# Replacements in a nanobody directed at ribosome-binding factor A

The target is bacterial ribosome-binding factor A: MSRRTEQVAEAIKHETSLIIQRELKDPRLGFVTITRAEVSPDLRHSKVFFSVLGTEEEKKASLEVLKRASRFLRHELSRHLSLRYVPELHFEFDIAIEHGEKIQRLLHQLEEEAKLNPPQITESRTASRDDEAEAEKVEQEE

The starting binder is a nanobody of 114 residues: QVQLVETGGGLVQPGGSLRLSCTASGFDDYDFIMTWYRQAPGKQRELVAVIDVIRGRTNYTDSVRGRFTISRDNTKNMVYLQMNSLKPEDTAVYYCNVLHSDSWGQGTQVTVSS

The predicted pose of the binder on its target:
């Protein structure tokens, strides 16, 4: 909408990304990328969207680290941004990117299931619907 | 805009080694997560390796762990994938990228066969 809010959002995305990578040392923080940011029209709040490459457990842990660090990150932003008021940071998963990753993993699991179903069972979530494939999966392991 | 060129592929025998290289341009200074993916015929593209170039952390898909090593030359914006002990199932087109870029290079073909 506003050129000002777009400029502030881009600056928050950029500076938050750098501060996270350089200053957060918590080992529970996964492979995190800030994907976009939004800033409220009054410039008091910012949604900072991120993605984590990894398991759901790693994603949850990364969110908790970012939430706990939000006041620290806001303070660091104030040192790098020329704003009268630095927005409060609210970290959220980037749902569009996460849905794409889930679809890709599901397709990969189904493809691996199909290769194995003639000879064996997998631990995948599709194993139950492929009972015949479970019985025959042993053949591929030779 | 990020542009990626993969090189270093080829035909090798099982047990052989290759080193893939990725030259990136248009890379933003906050794109710190670099990846290698591969795509075998008829399969979807799958993650092979990831590196956080600031923290120095790496991770690998299980099938390549201990055999492949991802690294980066920070001075040249180049990313490498050293592939050792290659197996026929490693046959694929290999792609590098930054995390969440929707731009892909042409990839480099790796073929492992006797």
């Amino acid at each position: 909408m506003s050129r000002r809010t777009e400029q502030v959002a881009e600056a928050i995305k950029h500076e938050t990304s750098l501060i996270i990578q350089r200053e957060l040392k918590d080992p529970r923080l996964g492979f995190v990328t800030i994907t976009r940011a939004e800033v409220s029209p009054d410039l008091r709040h910012s949604k900072v969207f991120f993605s984590v490459l990894g398991t759901e457990e790693e994603k949850k842990a990364s969110l908790e680290v970012l939430k706990r660090a939000s006041r620290f990150l806001r303070h660091e932003l104030s040192r790098h941004l020329s704003l009268r008021y630095v927005p409060e940071l609210h970290f959220e998963f980037d749902i569009a990117i996460e849905h794409g990753e889930k679809i890709q993993r599901l397709l990969h699991q189904l493809e691996e299931e199909a290769k194995l179903n003639p000879p064996q069972i997998t631990e995948s979530r599709t194993a139950s619907r492929d009972d015949e494939a479970e019985a025959e999966k042993v053949e591929q392991e030779e | 805009q990020v542009q990626l060129v993969e090189t270093g592929g080829g035909l090798v025998q099982p047990g052989g080694s290759l080193r893939l290289s990725c030259t990136a341009s248009g890379f933003d200074d906050y794109d710190f997560i670099m990846t290698w993916y591969r795509q075998a015929p008829g399969k979807q593209r799958e993650l092979v390796a990831v590196i956080d170039v600031i923290r120095g952390r790496t991770n690998y898909t299980d099938s390549v762990r201990g055999r492949f090593t991802i690294s980066r030359d920070n001075t040249k914006n180049m990313v490498y994938l050293q592939m050792n002990s290659l197996k026929p199932e490693d046959t694929a087109v290999y792609y590098c990228n930054v995390l969440h870029s929707d731009s892909w290079g042409q990839g480099t073909q790796v073929t492992v066969s006797s």

The site on the target comprises a helix bearing His14, Ser17, Leu18 and Gln21, a loop leading to Phe31, and strands bearing Thr33 and Ser51, with Leu53 and Ile97 nearby. Numbering is sequential along each chain rather than by antibody convention. All structures, and all gains, losses and neutral outcomes, are computed estimates rather than measurements. Each mutant is made from and compared with the baseline, the best design so far.

## Threonine in place of Tyr30

The Thr30 mutant is predicted to bind far more avidly than the starting design. In CDR1, tyrosine hydrogen-bonds to target Glu10 and lies against Lys13, His14 and Ser17. Threonine settles further along the helix, on His14, Ser17 and Leu18, which apparently suits the binder better despite the lost bond. This mutant becomes the baseline.

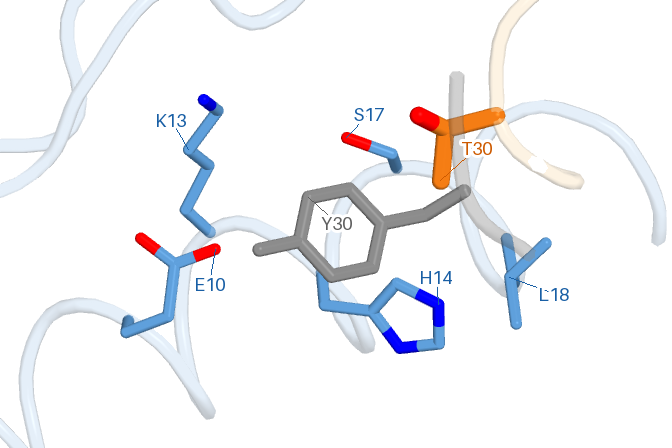
Threonine (orange) in place of Tyr30 (gray), with target Glu10, Lys13, His14, Ser17 and Leu18 in blue. Each close-up shows one of several predicted models, with close polar atoms joined by dashes; only those that persist from model to model count as bonds in the text.

## Asparagine in place of Thr30, proline in place of Val50

Swapping in Asn30 and Pro50 is predicted to leave a weaker binder. Asparagine hydrogen-bonds to target His14 but loses Ser17 and Leu18. Proline, in CDR2, keeps valine's contacts with target Phe31 and Leu53, although the binder shifts. Either replacement could be responsible, and neither is kept.

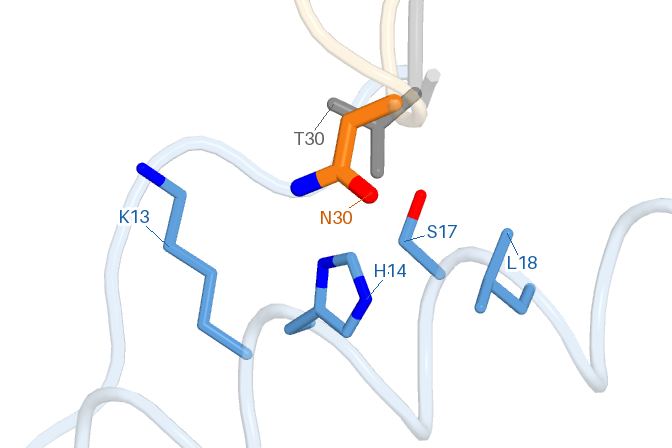
Asparagine in place of Thr30, with target His14, Ser17 and Leu18.

## Aspartate in place of His100

Asp100 greatly weakens predicted binding. In CDR3, histidine touches target Thr33 and Ile97 and hydrogen-bonds to Ser51. Aspartate preserves the bond but loses Thr33 as the binder moves. A carboxylate is costly to strip of water and probably suits this partly nonpolar patch poorly. The baseline stands.

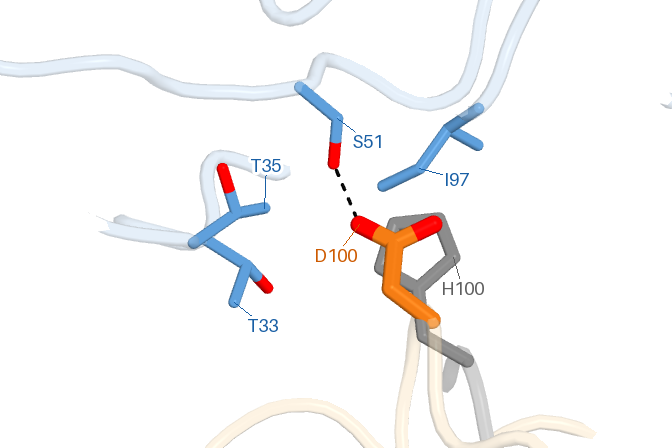
Aspartate in place of His100, with target Thr33, Ser51 and Ile97.

## Asparagine in place of Asp52, histidine in place of Leu99

With Asn52 and His99, the binder is expected to bind more tightly. In CDR2, asparagine sheds a charge while retaining the hydrogen bond to target Gln21 and the contact with Phe31. In CDR3, leucine touches only target Leu53, whereas histidine, in a shifted complex, also reaches Ser51 and Val52 and hydrogen-bonds to Thr33. Its polar ring plausibly suits this mixed surface, but either replacement may contribute. Both carry forward.

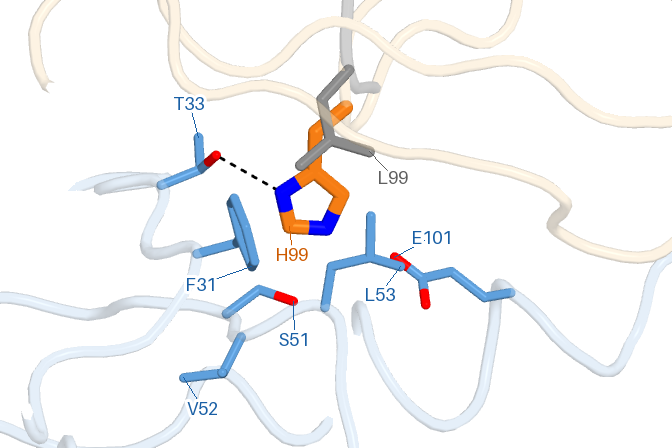
Histidine in place of Leu99, with target Thr33, Ser51, Val52 and Leu53.

## Threonine in place of Val50, arginine in place of Asn59

This mutant is predicted to bind about as well as the baseline. Threonine matches valine's shape and still meets target Phe31 and Leu53. Arginine keeps asparagine's contact with target Phe31, adding a salt bridge to Glu58 and a hydrogen bond to the Leu53 backbone. The binder shifts, and the contacts do not explain the lack of gain. Neither replacement is kept.

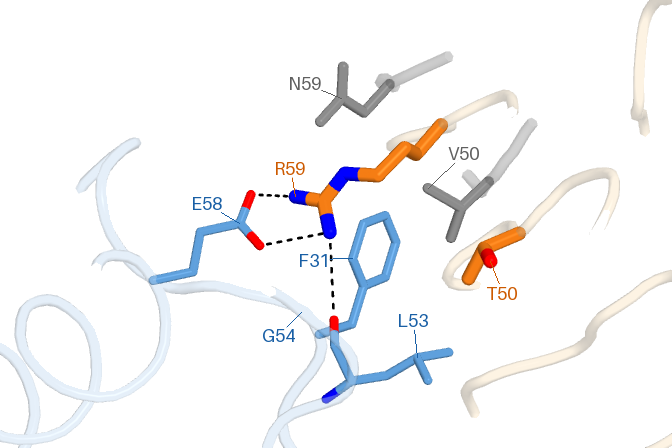
Arginine in place of Asn59 and threonine in place of Val50, with target Phe31, Leu53 and Glu58.

## Leucine in place of Arg57

Swapping in Leu57 is predicted to leave a weaker binder. Both side chains rest on target Phe31, but leucine loses the hydrogen bond from this CDR2 position to the target's Leu29 backbone. That bond probably helps anchor the loop, and arginine stays.

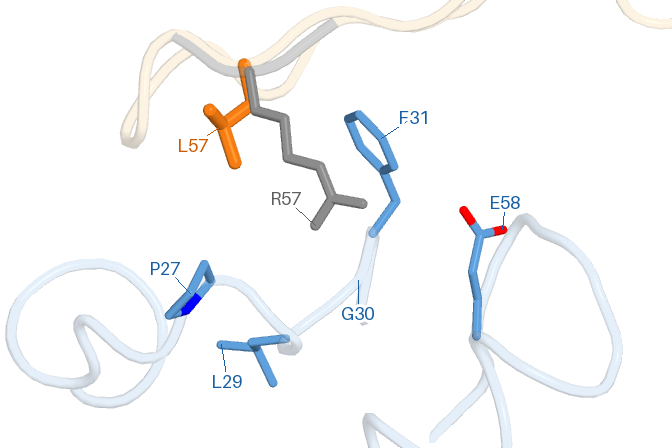
Leucine in place of Arg57, with target Pro27, Leu29 and Phe31.

## Tyrosine in place of Thr30, leucine in place of Arg57

Together, Tyr30 and Leu57 greatly weaken predicted binding. Leucine again forfeits the backbone bond. Tyrosine misses target Ser17, the binder moves, and its Asp29 loses a hydrogen bond to target His14. The drop exceeds that with Leu57 alone, suggesting that the bulky ring fits the helix poorly. Both are discarded.

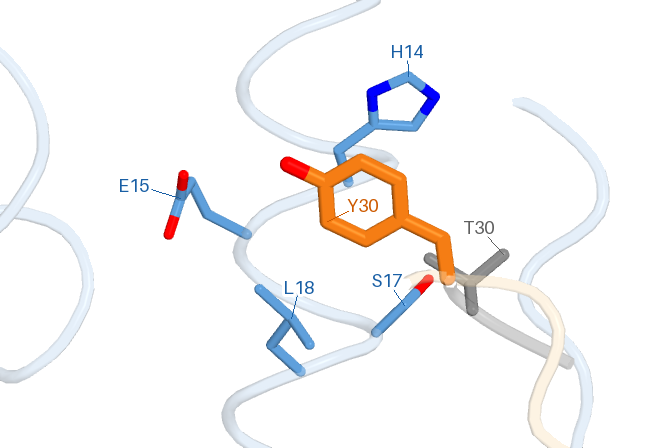
Tyrosine in place of Thr30, with target His14, Ser17 and Leu18.

## Leucine in place of both Thr30 and His100

With Leu30 and Leu100, the binder is expected to bind more tightly. Like threonine, Leu30 covers target His14, Ser17 and Leu18. Leu100 gives up histidine's hydrogen bond to target Ser51 and its contact with Thr35, yet still lies against Thr33, Ser51 and Ile97. Burying more nonpolar surface may explain the gain, though each leucine's share is unknown. The pair joins the baseline.

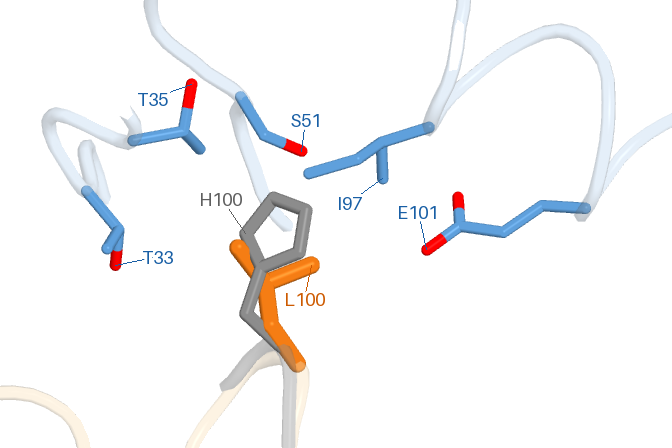
Leucine in place of His100, with target Thr33, Thr35, Ser51 and Ile97.

## Phenylalanine in place of Leu100

The Phe100 mutant is predicted to bind less avidly than the baseline. The ring retains target Thr33 and Ile97 but trades Ser51 for Thr35. Shape therefore seems to matter as well as hydrophobicity, and leucine stays.

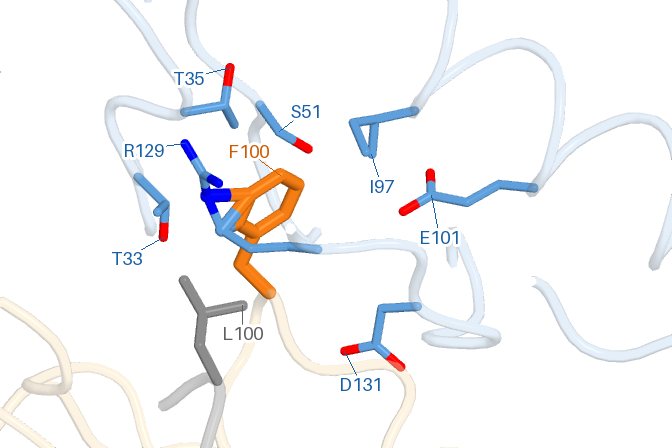
Phenylalanine in place of Leu100, with target Thr33, Thr35, Ser51 and Ile97.

## Alanine in place of Asp29, glycine in place of Asn52

Swapping in Ala29 and Gly52 is predicted to leave a far weaker binder. Alanine loses the hydrogen bond to target His14, while glycine loses the bond to Gln21 and only grazes Phe31. The binder shifts, and its Leu30 loses hold of the helix. Removing these side chains may thus unseat a wider region. Neither replacement is kept.

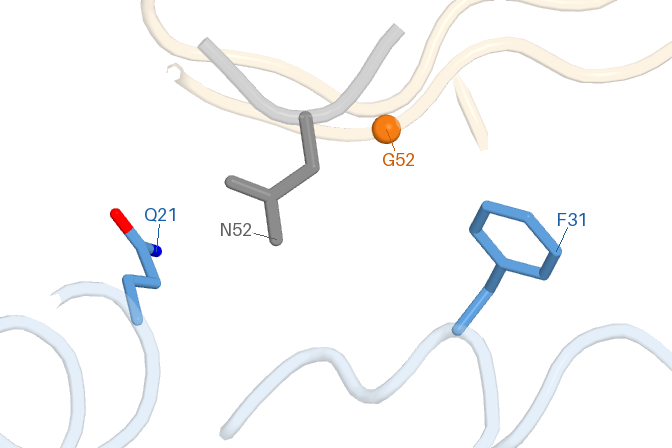
Glycine in place of Asn52, with target Gln21 and Phe31.

## Lysine in place of Arg55, threonine in place of His99

Lys55 and Thr99 together weaken predicted binding. In CDR2, lysine preserves arginine's contact with target Gln21 and its bond to the Leu24 backbone, adding one to the Gln21 backbone. Threonine touches target Thr33 without histidine's hydrogen bond and misses Ser51, Val52 and Leu53. Its shorter reach is a plausible cause, though not an isolated one. The baseline stands.

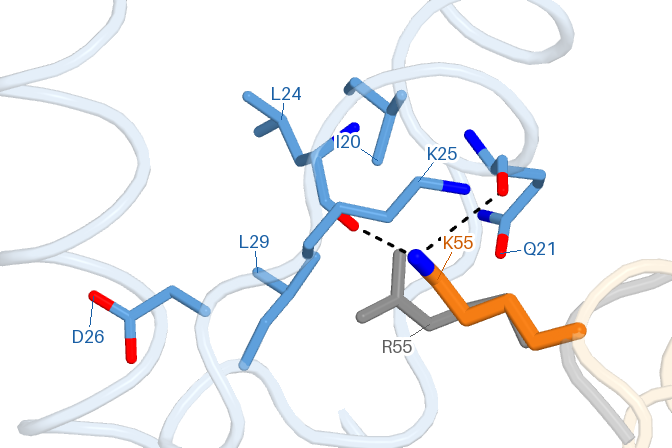
Lysine in place of Arg55, with target Gln21 and Leu24.

## Asparagine in place of Thr58, arginine in place of Asn59

With Asn58 and Arg59, the binder is expected to bind about as tightly. In CDR2, either residue at position 58 merely brushes target Phe31. Arginine again bonds to target Glu58 and the Leu53 backbone, but the cost of displacing water may cancel the benefit. Neither carries forward.

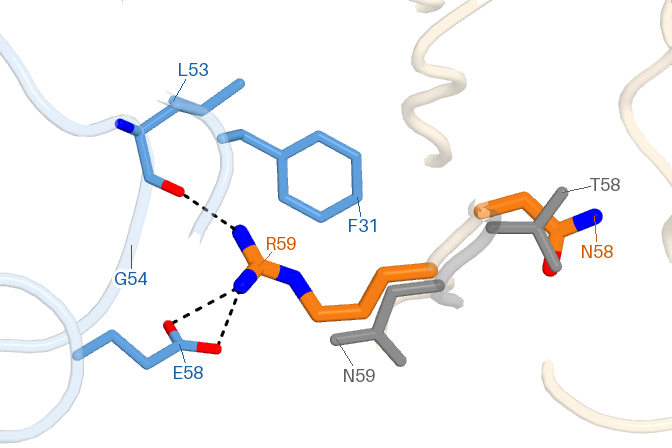
Arginine in place of Asn59 and asparagine in place of Thr58, with target Phe31, Leu53 and Glu58.

## Threonine in place of Arg55, glutamate in place of Leu100

This mutant is predicted to bind less avidly than the baseline. Threonine loses the bond to the target's Leu24 backbone and scarcely reaches Gln21. Glutamate keeps leucine's contacts and hydrogen-bonds to target Ser51, but brings its negative charge near target Glu101. Lost anchoring and repulsion could both contribute, and the pair is dropped.

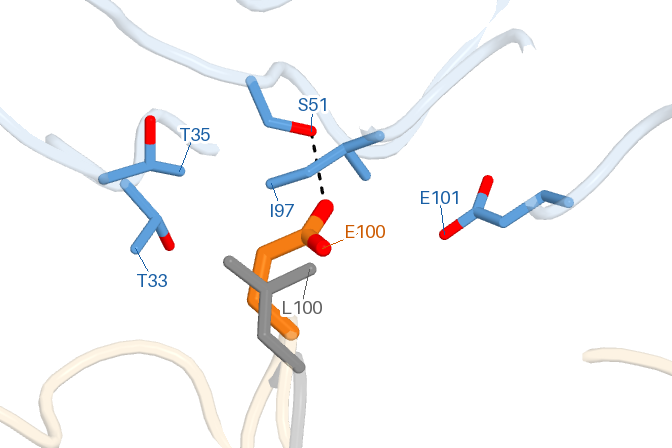
Glutamate in place of Leu100, with target Ser51, Ile97 and Glu101.

## Glycine in place of Asp29

Gly29 leaves predicted binding essentially unchanged. Aspartate's hydrogen bond and packing with target His14 give way to a faint contact with Leu18, so they appear dispensable. This points toward Gly52 as the cause of the earlier large drop, although alanine and glycine need not behave alike at position 29. The baseline keeps aspartate.

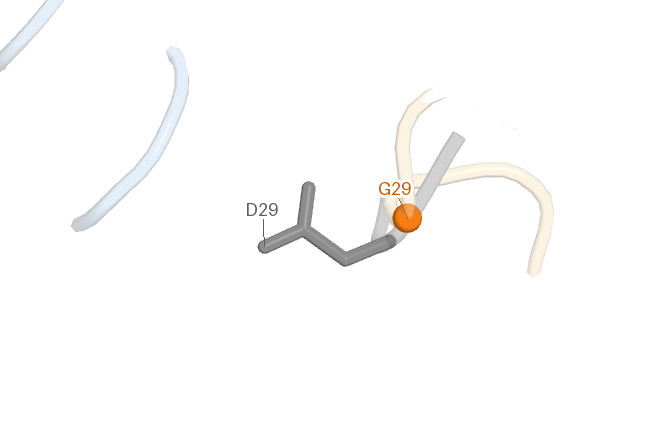
Glycine in place of Asp29, with the old binder superimposed on the new pose.

## Valine in place of Thr58

With Val58, the binder is expected to bind about as tightly. Both side chains only skim target Phe31, so exchanging a hydroxyl for a methyl group probably matters little to the interface. Threonine stays.

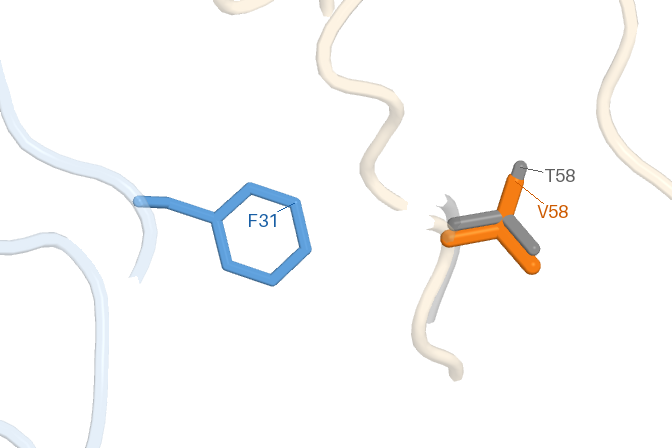
Valine in place of Thr58, with target Phe31.

## Lysine in place of Leu30, leucine in place of Ile54

Swapping in Lys30 and Leu54 is predicted to leave a weaker binder. In CDR2, leucine meets target Gln21 as isoleucine does. Lysine retains target His14 but loses Ser17 and Leu18, and binder Asp29 lets go of His14. Poorer coverage of the helix may be responsible, though Leu54 is not tested alone. Neither is kept.

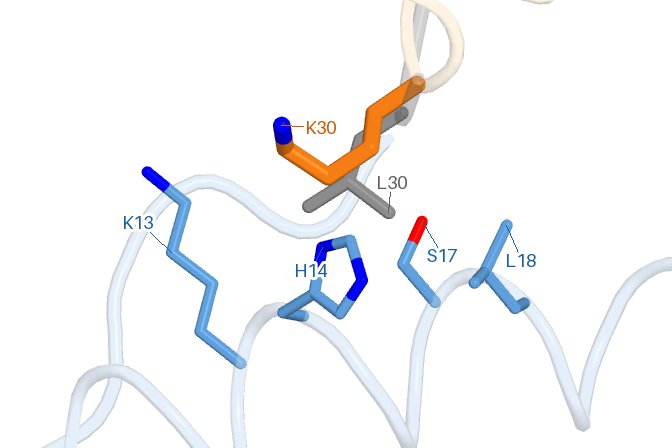
Lysine in place of Leu30, with target His14, Ser17 and Leu18.

## The design with Leu30, Asn52, His99 and Leu100

The best design overall carries these four replacements. Its interface is modelled with confidence, and it is predicted to bind far more tightly than the starting nanobody.

Its sequence is: QVQLVETGGGLVQPGGSLRLSCTASGFDDLDFIMTWYRQAPGKQRELVAVINVIRGRTNYTDSVRGRFTISRDNTKNMVYLQMNSLKPEDTAVYYCNVHLSDSWGQGTQVTVSS

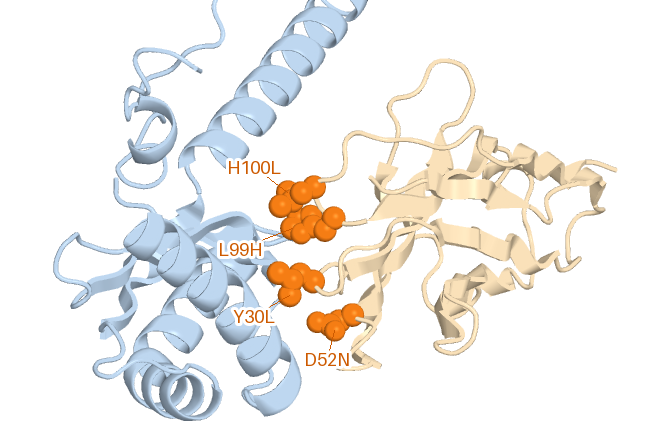
The final complex, with the target pale blue, the binder pale orange and the side chains that differ from the start as orange spheres.

On the target's helix, the predictions favor leucine or threonine at binder position 30, covering His14, Ser17 and Leu18 together. Against the strands, they favor binder His99, which both packs and hydrogen-bonds, beside the aliphatic Leu100. In CDR2, they favor Asn52 bonding to target Gln21, and long hydrogen-bond donors at positions 55 and 57 reaching the target's loop backbone. Binder Ile33, Leu47 and Val50 supply nonpolar cover for target Phe31 and Leu53. Several of these preferences rest on paired replacements.

The predictions show little to gain from the replacements tried at binder positions 29, 58 and 59, even with a new salt bridge. They argue against tyrosine at 30, leucine at 57, and aspartate or phenylalanine at 100. Less directly, they also discourage asparagine or lysine at 30, glutamate at 100, and shortened side chains at 52, 55 and 99.